User: An arginine on a loop of this Bacilli quinone oxidoreductase touches both helices and the tail of a 64-residue minibinder. How do swaps in the binder change the interface?

Target: MKSVEMKAFGDIDVLEIVDRKVPTVGNHDVRVKLHFAGVNAAETYIRQGGYAFFKPELPYTPGFDGAGVIEEVGREVTDLKVGDRVFIASALSKNATGTYAEEIVVSADGVRKLPDNNSFEEGAALGIPATAAYRALFQRGFLKSNERVLIHGASGGVGTLAVQMAKAHGAYVIGTAGTKEGMRKVKENGADIVLNHRSDNYLEEIKSVDLVIEMLANVNLEKDLLVLNQRGRIIIVGNRGELTFNPRLTMEKEADIRGIAVWNATKDENEESLNEIQIMLEKGELHPEIGSIYSMENVREAQDDLVNKPSNGKMLLKV

Starting binder: MEYLNDPNLSLEEKLKIGKQEFSRKYKAAGEEEKEAVLDEMDAILEVLNAQGLTAEELDPEVFF

Structure prediction before any mutation:
């Protein structure tokens, strides 16, 4: 089968197409013929060798997210069968062989059935972004219906799903974006208020919020504290550096500041998140935005464009 | 938008000027004018991307 492999950390040139034997299926694993793989920014950082939360052994096939059809099930697998349409969230799977390939072997617990009303493209766009959004809102953020939530940076993969999930839960959703198209996406995904975070005064339009989902904490953390209600919480999903801030701001609100990383979820947390994502899909509550689709042979161009070119939704590889 | 072609300005300085102009215009705009002001900011971002600022540098929060 064709797969992407890297034998060293480095620039896009380390990504090579190789021909490999189809991996063997263990007792608790499934083998999936992939239609699409999701491309995450984390994969570019992992390629470079400096990612804080995951460093693979080499040689390595990238990719955590995908969708396709089950071709083989391990003897201990009872909830999935050959021919099932599935989505893959393999970030916590110890034995996953990577989604940048025609086929993947992965633990069954990282795989869920994909409802008939969702395309394989949508299924491949879920894994990391959907788990991050679910964990931020519900497992770390404890979002309640009728609360006010700020999705600070809401037009990306995590943010758009977080808007959909928060709206489905009955929250009042404020979302921000940095472009006209991003603002349109945030509104269409269900935000009650959409603000442009490039404006100097957008915080004045955010009266107050109970929960913040924060995509760029090194820029926004003090802003988040200024708009937070008493005993509110800020969940850091994304960050690009260090900051100095006034800790007294946390005292004024008696605030919680918490972080998430998909790779740090417990087994029970991951199982809950995937089960609830599947339920939301069945209810028609989650529709990921699909952007550019590249052939797997163009993986170098895909990862280069991910960083350098504006995006209209989740980047996929057709495998 | 003569500053976008000024060879004495860094890309970061050009982005700062563009954001300041956007913020002033957007705050002052009526509803019918807001769409045009948003289009202008997006055009500035497109020019700066073509001049060498990456999408990651222009809009880092979309990468999570």
């Amino acid at each position: 089968m064709k797969s992407v492999e890297m034998k060293a950390f480095g620039d896009i040139d380390v990504l090579e197409i190789v021909d490999r034997k189809v991996p063997t299926v263990g007792n608790h694993d499934v083998r999936v013929k992939l239609h699409f793989a999701g491309v995450n920014a984390a994969e570019t950082y992992i390629r470079q060798g400096g990612y804080a939360f995951f460093k693979p052994e080499l040689p390595y096939t990238p990719g955590f997210d995908g969708a396709g059809v089950i071709e083989e099930v391990g003897r201990e697998v009872t909830d999935l069968k050959v021919g099932d349409r599935v989505f893959i969230a393999s970030a916590l799977s110890k034995n996953a062989t990577g989604t940048y390939a025609e086929e993947i072997v992965v633990s069954a617990d990282g795989v869920r059935k994909l409802p008939d009303n969702n395309s394989f493209e949508e299924g491949a766009a879920l894994g990391i972004p959907a788990t991050a959004a679910y964990r931020a809102l519900f497992q770390r953020g404890f979002l309640k219906s009728n609360e006010r939530v700020l999705i600070h940076g809401a037009s990306g993969g995590v943010g758009t799903l977080a808007v959909q999930m928060a709206k489905a839960h009955g929250a009042y959703v404020i979302g921000t974006a940095g472009t006209k198209e991003g603002m349109r996406k945030v509104k269409e995904n269900g935000a009650d208020i959409v603000l442009n975070h490039r404006s100097d005064n957008y915080l004045e339009e955010i009266k107050s919020v109970d929960l913040v989902i924060e995509m760029l904490a090194n820029v926004n953390l003090e802003k988040d504290l200024l708009v937070l209600n008493q005993r509110g919480r800020i969940i850091i999903v994304g960050n690009r550096g260090e900051l100095t801030f006034n800790p007294r701001l946390t005292m004024e609100k008696e605030a919680d500041i918490r972080g998430i990383a998909v790779w740090n979820a417990t087994k029970d947390e991951n199982e809950e998140s995937l089960n609830e994502i599947q339920i939301m899909l069945e209810k028609g509550e989650l529709h990921p935005e699909i952007g550019s689709i590249y052939s797997m042979e163009n993986v170098r161009e895909a990862q280069d464009d991910l960083v350098n070119k504006p995006s209209n939704g989740k980047m996929l590889l057709k495998v | 938008m003569e500053y976008l072609n000024d060879p004495n300005l860094s890309l970061e300085e050009k982005l700062k000027i563009g954001k300041q102009e956007f913020s002033r215009k957007y705050k002052a705009a009526g509803e019918e004018e807001k769409e045009a002001v948003l289009d202008e900011m997006d055009a500035i971002l497109e020019v700066l991307n073509a001049q060498g600022l990456t999408a990651e540098e222009l809009d880092p929060e979309v990468f999570f």

Advisor: That arginine is the target's Arg198, and the binder's tail reaches past it to a glycine-rich loop around target Ser155. Every structure and outcome here is computed, with no assay behind it. Each variant is compared with the running best, initially the starting binder.

User: What do p.Asn49Leu in helix 2 and p.Glu61Ala in the tail do?

Advisor: Predicted binding is reduced. Leu49 touches target Pro310 but gives up the hydrogen bond to Asn308's backbone. Ala61 keeps target Leu216 while losing Gly153 and the hydrogen bond to His197. Either polar loss could matter.

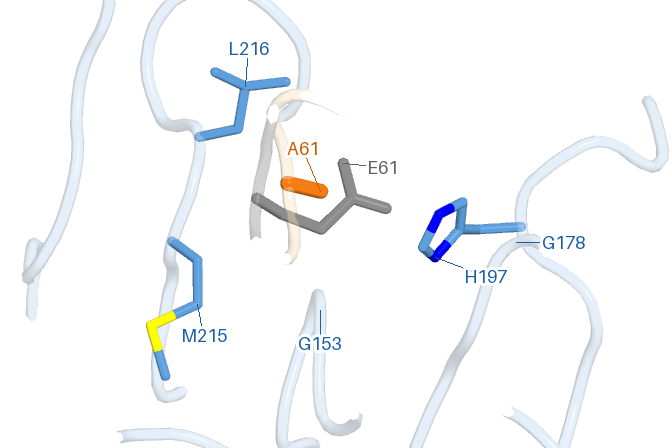
Position 61 with p.Glu61Ala near target Gly153, His197 and Leu216, with the old side chain gray, the new orange and target residues blue. In every panel, a dashed line is a polar contact in that particular model; the text counts only contacts that most of the models share.

User: And p.Lys19Glu in helix 1 with p.Val62Glu in the tail?

Advisor: Predicted affinity is higher, and this becomes the running best. Lys19 only grazes target Arg198, whereas Glu19 forms a salt bridge with it. Val62 rests against target Ser155; Glu62 hydrogen-bonds to that serine and the backbone from Ala154 to Gly156. Such loops often cradle negative groups, though either swap could explain the gain.

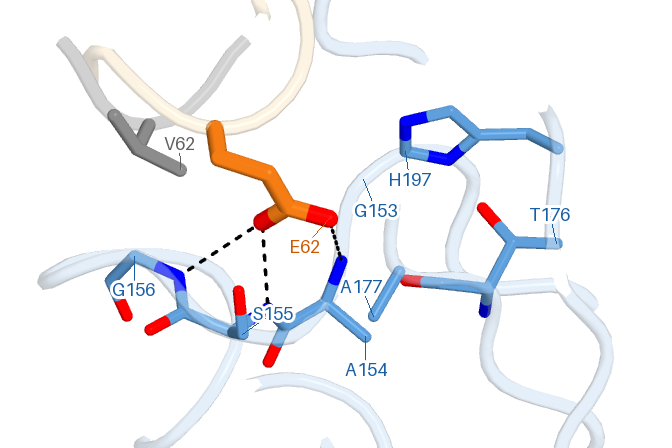
The p.Val62Glu swap beside target Ala154, Ser155 and Gly156.

User: What about p.Thr54Ser and p.Glu62Phe, both in the tail?

Advisor: Predicted binding is essentially unchanged, so neither is kept. Ser54 retains target Asn308 but loses Val307. Phe62 trades the glutamate's hydrogen bonds for packing against target Ser155, Gly156 and Ser311 through Gly313, which may compensate.

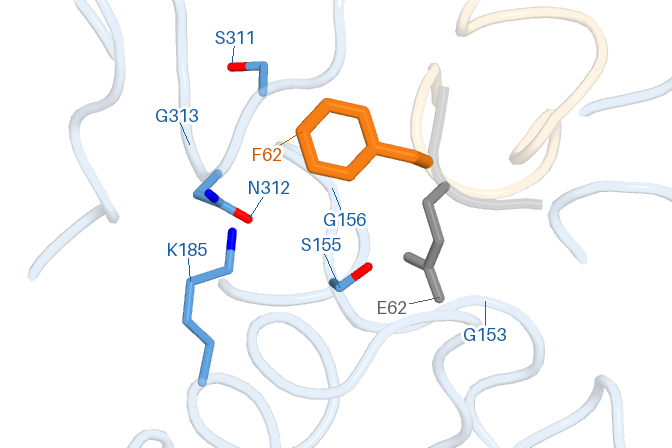
The p.Glu62Phe swap among target Ser155, Gly156, Ser311 and Asn312.

User: Suppose the tail takes p.Glu56Met, p.Asp59Lys and p.Glu61Leu.

Advisor: The trio is predicted to be harmless, but without a gain it is not adopted. Met56 still touches target Arg240, minus the salt bridge and the Tyr45 hydrogen bond. Lys59 exchanges bonds to target His197 and Arg198 for one to Ser311's backbone. Leu61 loses a hydrogen bond to target Asn220 but adds packing on His152 and Gly153, perhaps offsetting the losses.

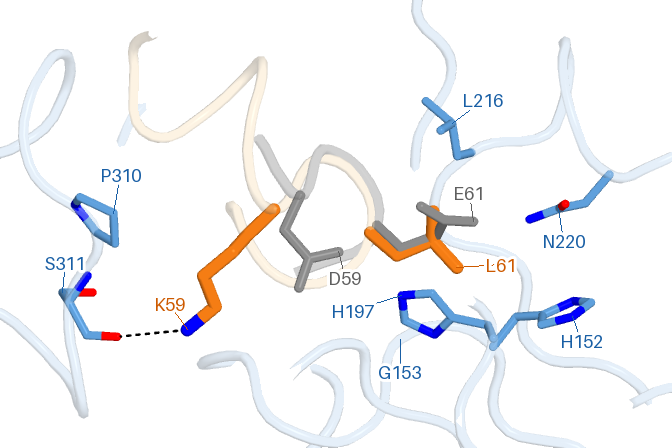
The p.Glu61Leu and p.Asp59Lys swaps with target His152, His197, Leu216 and Ser311.

User: How does p.Phe22Trp in helix 1 fare with p.Glu61Lys?

Advisor: This variant is predicted to bind worse. Trp22 covers target Asn196, Arg198 and Ser199, as phenylalanine does. Lys61 adds contact with target Gly153 and Met215 but loses the Asn220 hydrogen bond. The reversed charge may suit the site poorly, though the bulkier ring could also contribute.

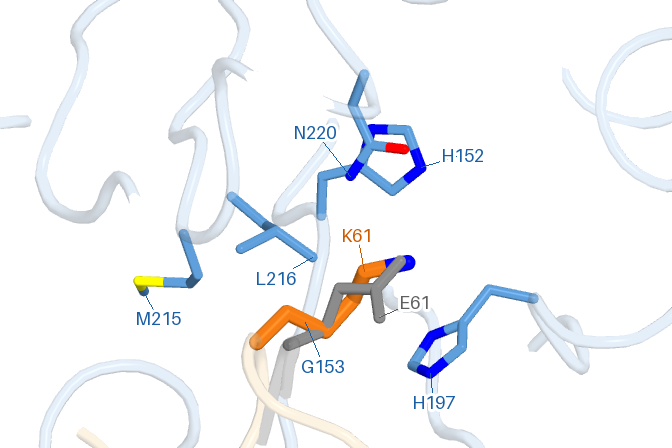
The p.Glu61Lys swap near target His197, Met215 and Asn220.

User: What happens with p.Leu45Phe in helix 2 and p.Phe63Asp in the tail?

Advisor: Predicted affinity is much lower. Binder residue 45 moves from target Arg198 to Pro310. Asp63 gains a salt bridge with target Arg240 but abandons the ring's contacts with Ala41 and Val307. The new charge pair seemingly cannot replace that packing.

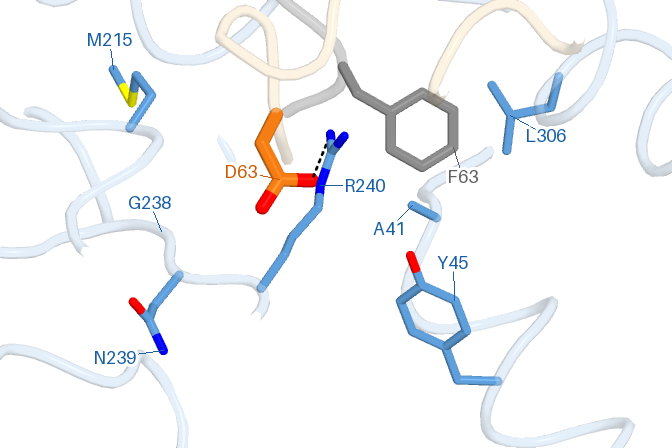
The p.Phe63Asp swap with target Ala41 and Arg240.

User: Take p.Tyr26His and p.Lys27Tyr in helix 1, plus p.Asp42Trp in helix 2.

Advisor: Together they are expected to reduce affinity sharply. Residue 26 only brushes the target either way. Tyr27 lies against target Asn201, forfeiting the salt bridge to Asp200. Trp42 reaches target Pro310 but loses the hydrogen bond to Lys180's backbone. Both charged residues plausibly serve as anchors.

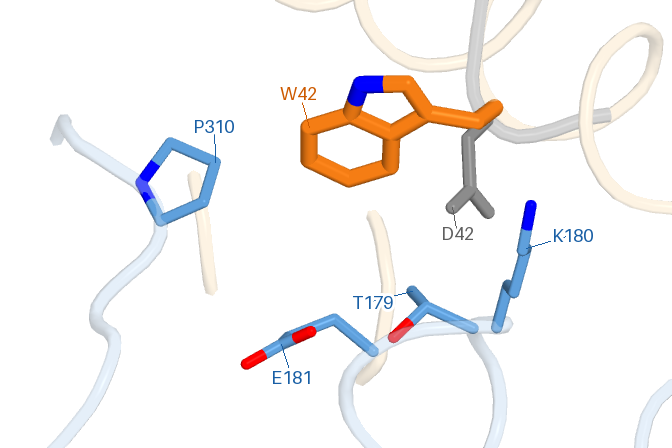
The p.Asp42Trp swap beside target Thr179, Lys180 and Pro310.

User: And p.Leu38Lys in helix 2 with p.Asp59Pro?

Advisor: Predicted binding is greatly reduced, and the modelled placement is too uncertain to read new contacts from. In the running best, Leu38 sits against target Lys180 and Met183, while Asp59 bonds to His197 and Arg198. Lysine might repel Lys180, and proline might distort the tail.

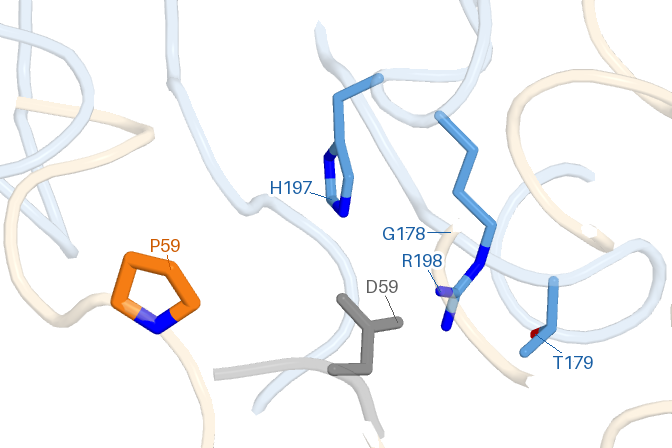
The p.Asp59Pro swap near target His197 and Arg198, with the variant overlaid on the running best's pose.

User: What of p.Tyr26Asn, p.Leu38Met and, in the tail, p.Ala55Thr?

Advisor: The set is predicted to be very harmful. Asn26 retains only a faint touch on target Ser199, and Met38 keeps leucine's partners. Thr55 loses the backbone pairing with target Asn308 while adding a hydrogen bond to Val307. These modest changes do not explain so large a drop.

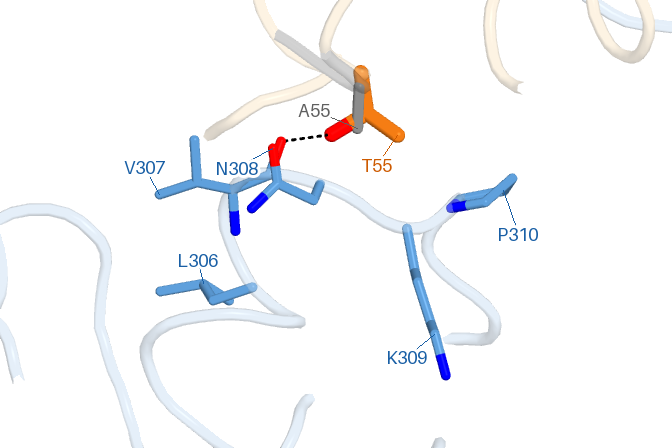
The p.Ala55Thr swap against target Val307, Asn308 and Pro310.

User: How about p.Lys16Glu and p.Glu21Asp in helix 1, with p.Asp59Asn?

Advisor: These are expected to enhance affinity, and all three join the running best. Residues 16 and 21 have no lasting target contact before or after. Asn59 replaces the target Arg198 salt bridge and His197 hydrogen bond with a hydrogen bond to Arg198. Elsewhere, binder Asp39 and Asp42 regain packing on target Lys180, while Glu62 loses some loop contacts. The source of the gain is unclear.

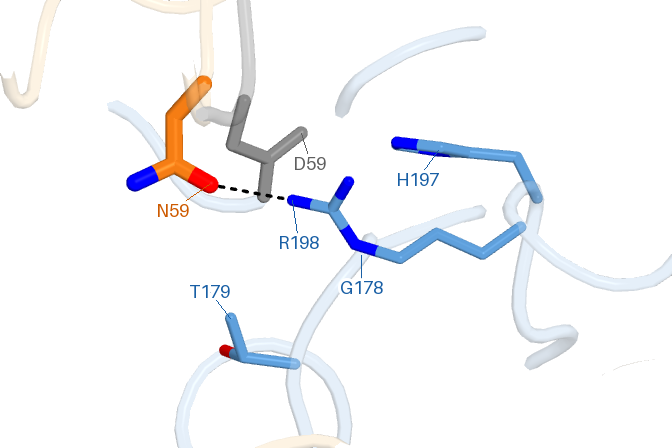
The p.Asp59Asn swap with target His197 and Arg198.

User: What follows from p.Met41Tyr in helix 2 and p.Glu62Tyr?

Advisor: The pair is predicted to bind far worse. Binder Tyr41 adds a hydrogen bond to target Arg198, but binder Leu45 loses contact with that arginine. Tyr62 leaves target Ser155 and Gly156 for Ser311. The earlier Phe62 stays on the glycine-rich loop, so leaving it may matter more than having a ring.

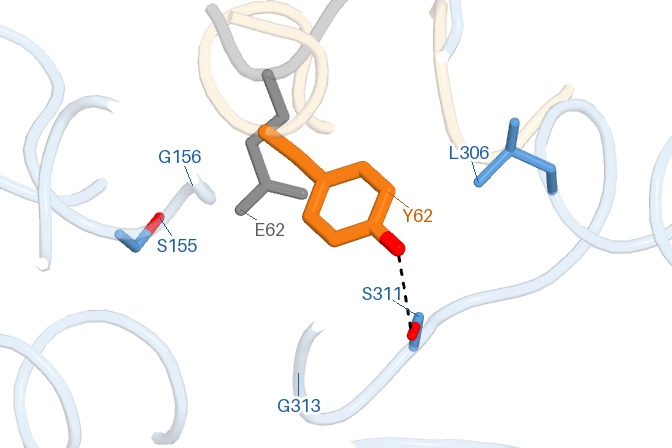
The p.Glu62Tyr swap with target Ser155, Gly156 and Ser311.

User: And p.Glu19Tyr with p.Glu61Asp?

Advisor: Predicted affinity is far lower. Tyr19 packs against target Arg198 and hydrogen-bonds to its backbone, but the salt bridge is gone. Asp61 keeps target Gly153 and loses His197, presumably being too short, so charge alone may not suffice there.

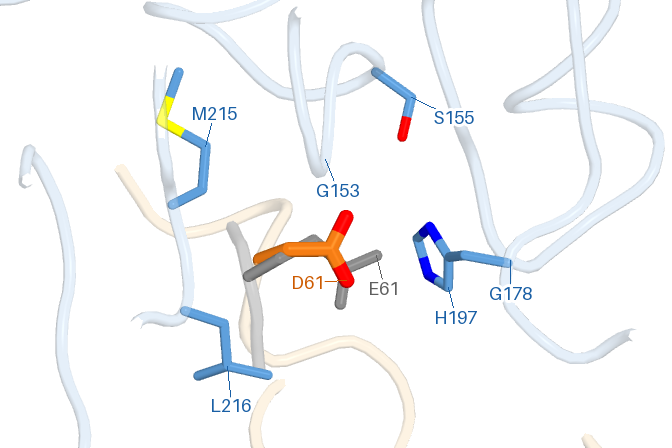
The p.Glu61Asp swap near target Gly153 and His197.

User: What do p.Leu38Tyr and p.Glu61Phe give?

Advisor: Predicted binding is strongly reduced. Tyr38 keeps target Lys180 and Met183, though neighbouring binder Asp39 loses its packing on Lys180. Phe61 spreads onto target His152, Leu216 and Asn220 but drops the His197 hydrogen bond. Either ring may fit poorly despite touching the target.

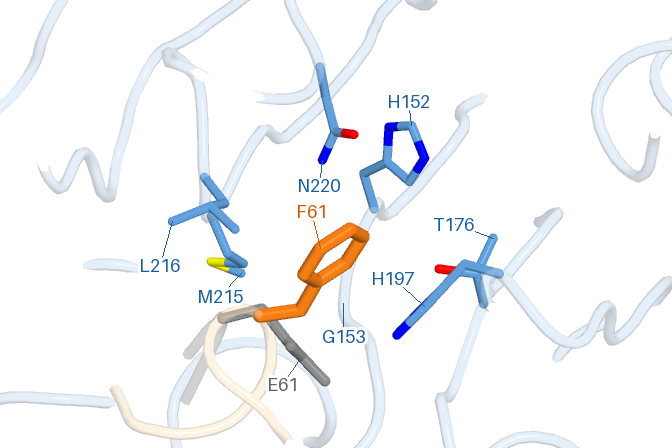
The p.Glu61Phe swap among target His152, His197, Leu216 and Asn220.

User: What about p.Tyr26Phe with p.Glu56Ala?

Advisor: This combination is predicted to be harmful. Phe26 remains marginal to the interface. Ala56 keeps the backbone pairing with target Val307 but loses Tyr45 and Arg240. Since the Met56 variant still touches Arg240 and holds level, reaching that arginine may matter more than the salt bridge.

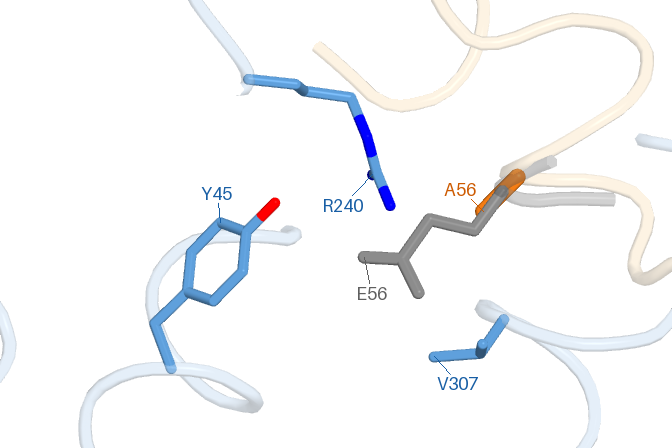
The p.Glu56Ala swap with target Tyr45, Arg240 and Val307.

User: Which design is best overall, and what does this target want?

Advisor: The best carries p.Lys16Glu, p.Lys19Glu, p.Glu21Asp, p.Asp59Asn and p.Val62Glu. It is predicted to bind far better than the start, with a confidently modelled interface.

Final binder: MEYLNDPNLSLEEKLEIGEQDFSRKYKAAGEEEKEAVLDEMDAILEVLNAQGLTAEELNPEEFF

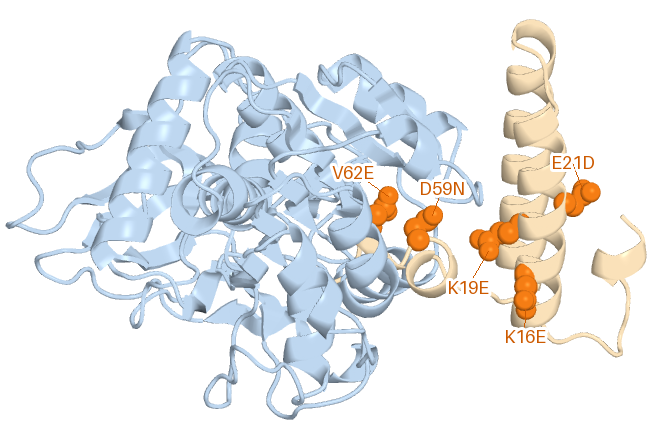
The final complex, target pale blue and binder pale orange, with side chains that differ from the start as orange spheres.

Advisor: The predictions favor surrounding target Arg198 with binder Glu19 and Asn59 as polar partners and Phe22, Met41 and Leu45 for packing. Target Lys180 is met by binder Glu35, Asp39, Asp42 and Leu38, and target Asp200 by Lys27.

In the tail, they favor a small Ala55 along target Val307 and Asn308, a long side chain at 56 reaching Arg240, and Phe63 and Phe64 on nonpolar surface. Position 61 suits glutamate beside target His197, with leucine tolerated in one combination. Position 62 suits glutamate, or possibly phenylalanine, against target Ser155 and Gly156.

Since the swaps come in groups, individual blame is tentative, but the predictions advise against replacing binder Leu38 or Tyr26, proline at 59, tyrosine at 62, aspartate at 63, and alanine, aspartate, lysine or phenylalanine at 61.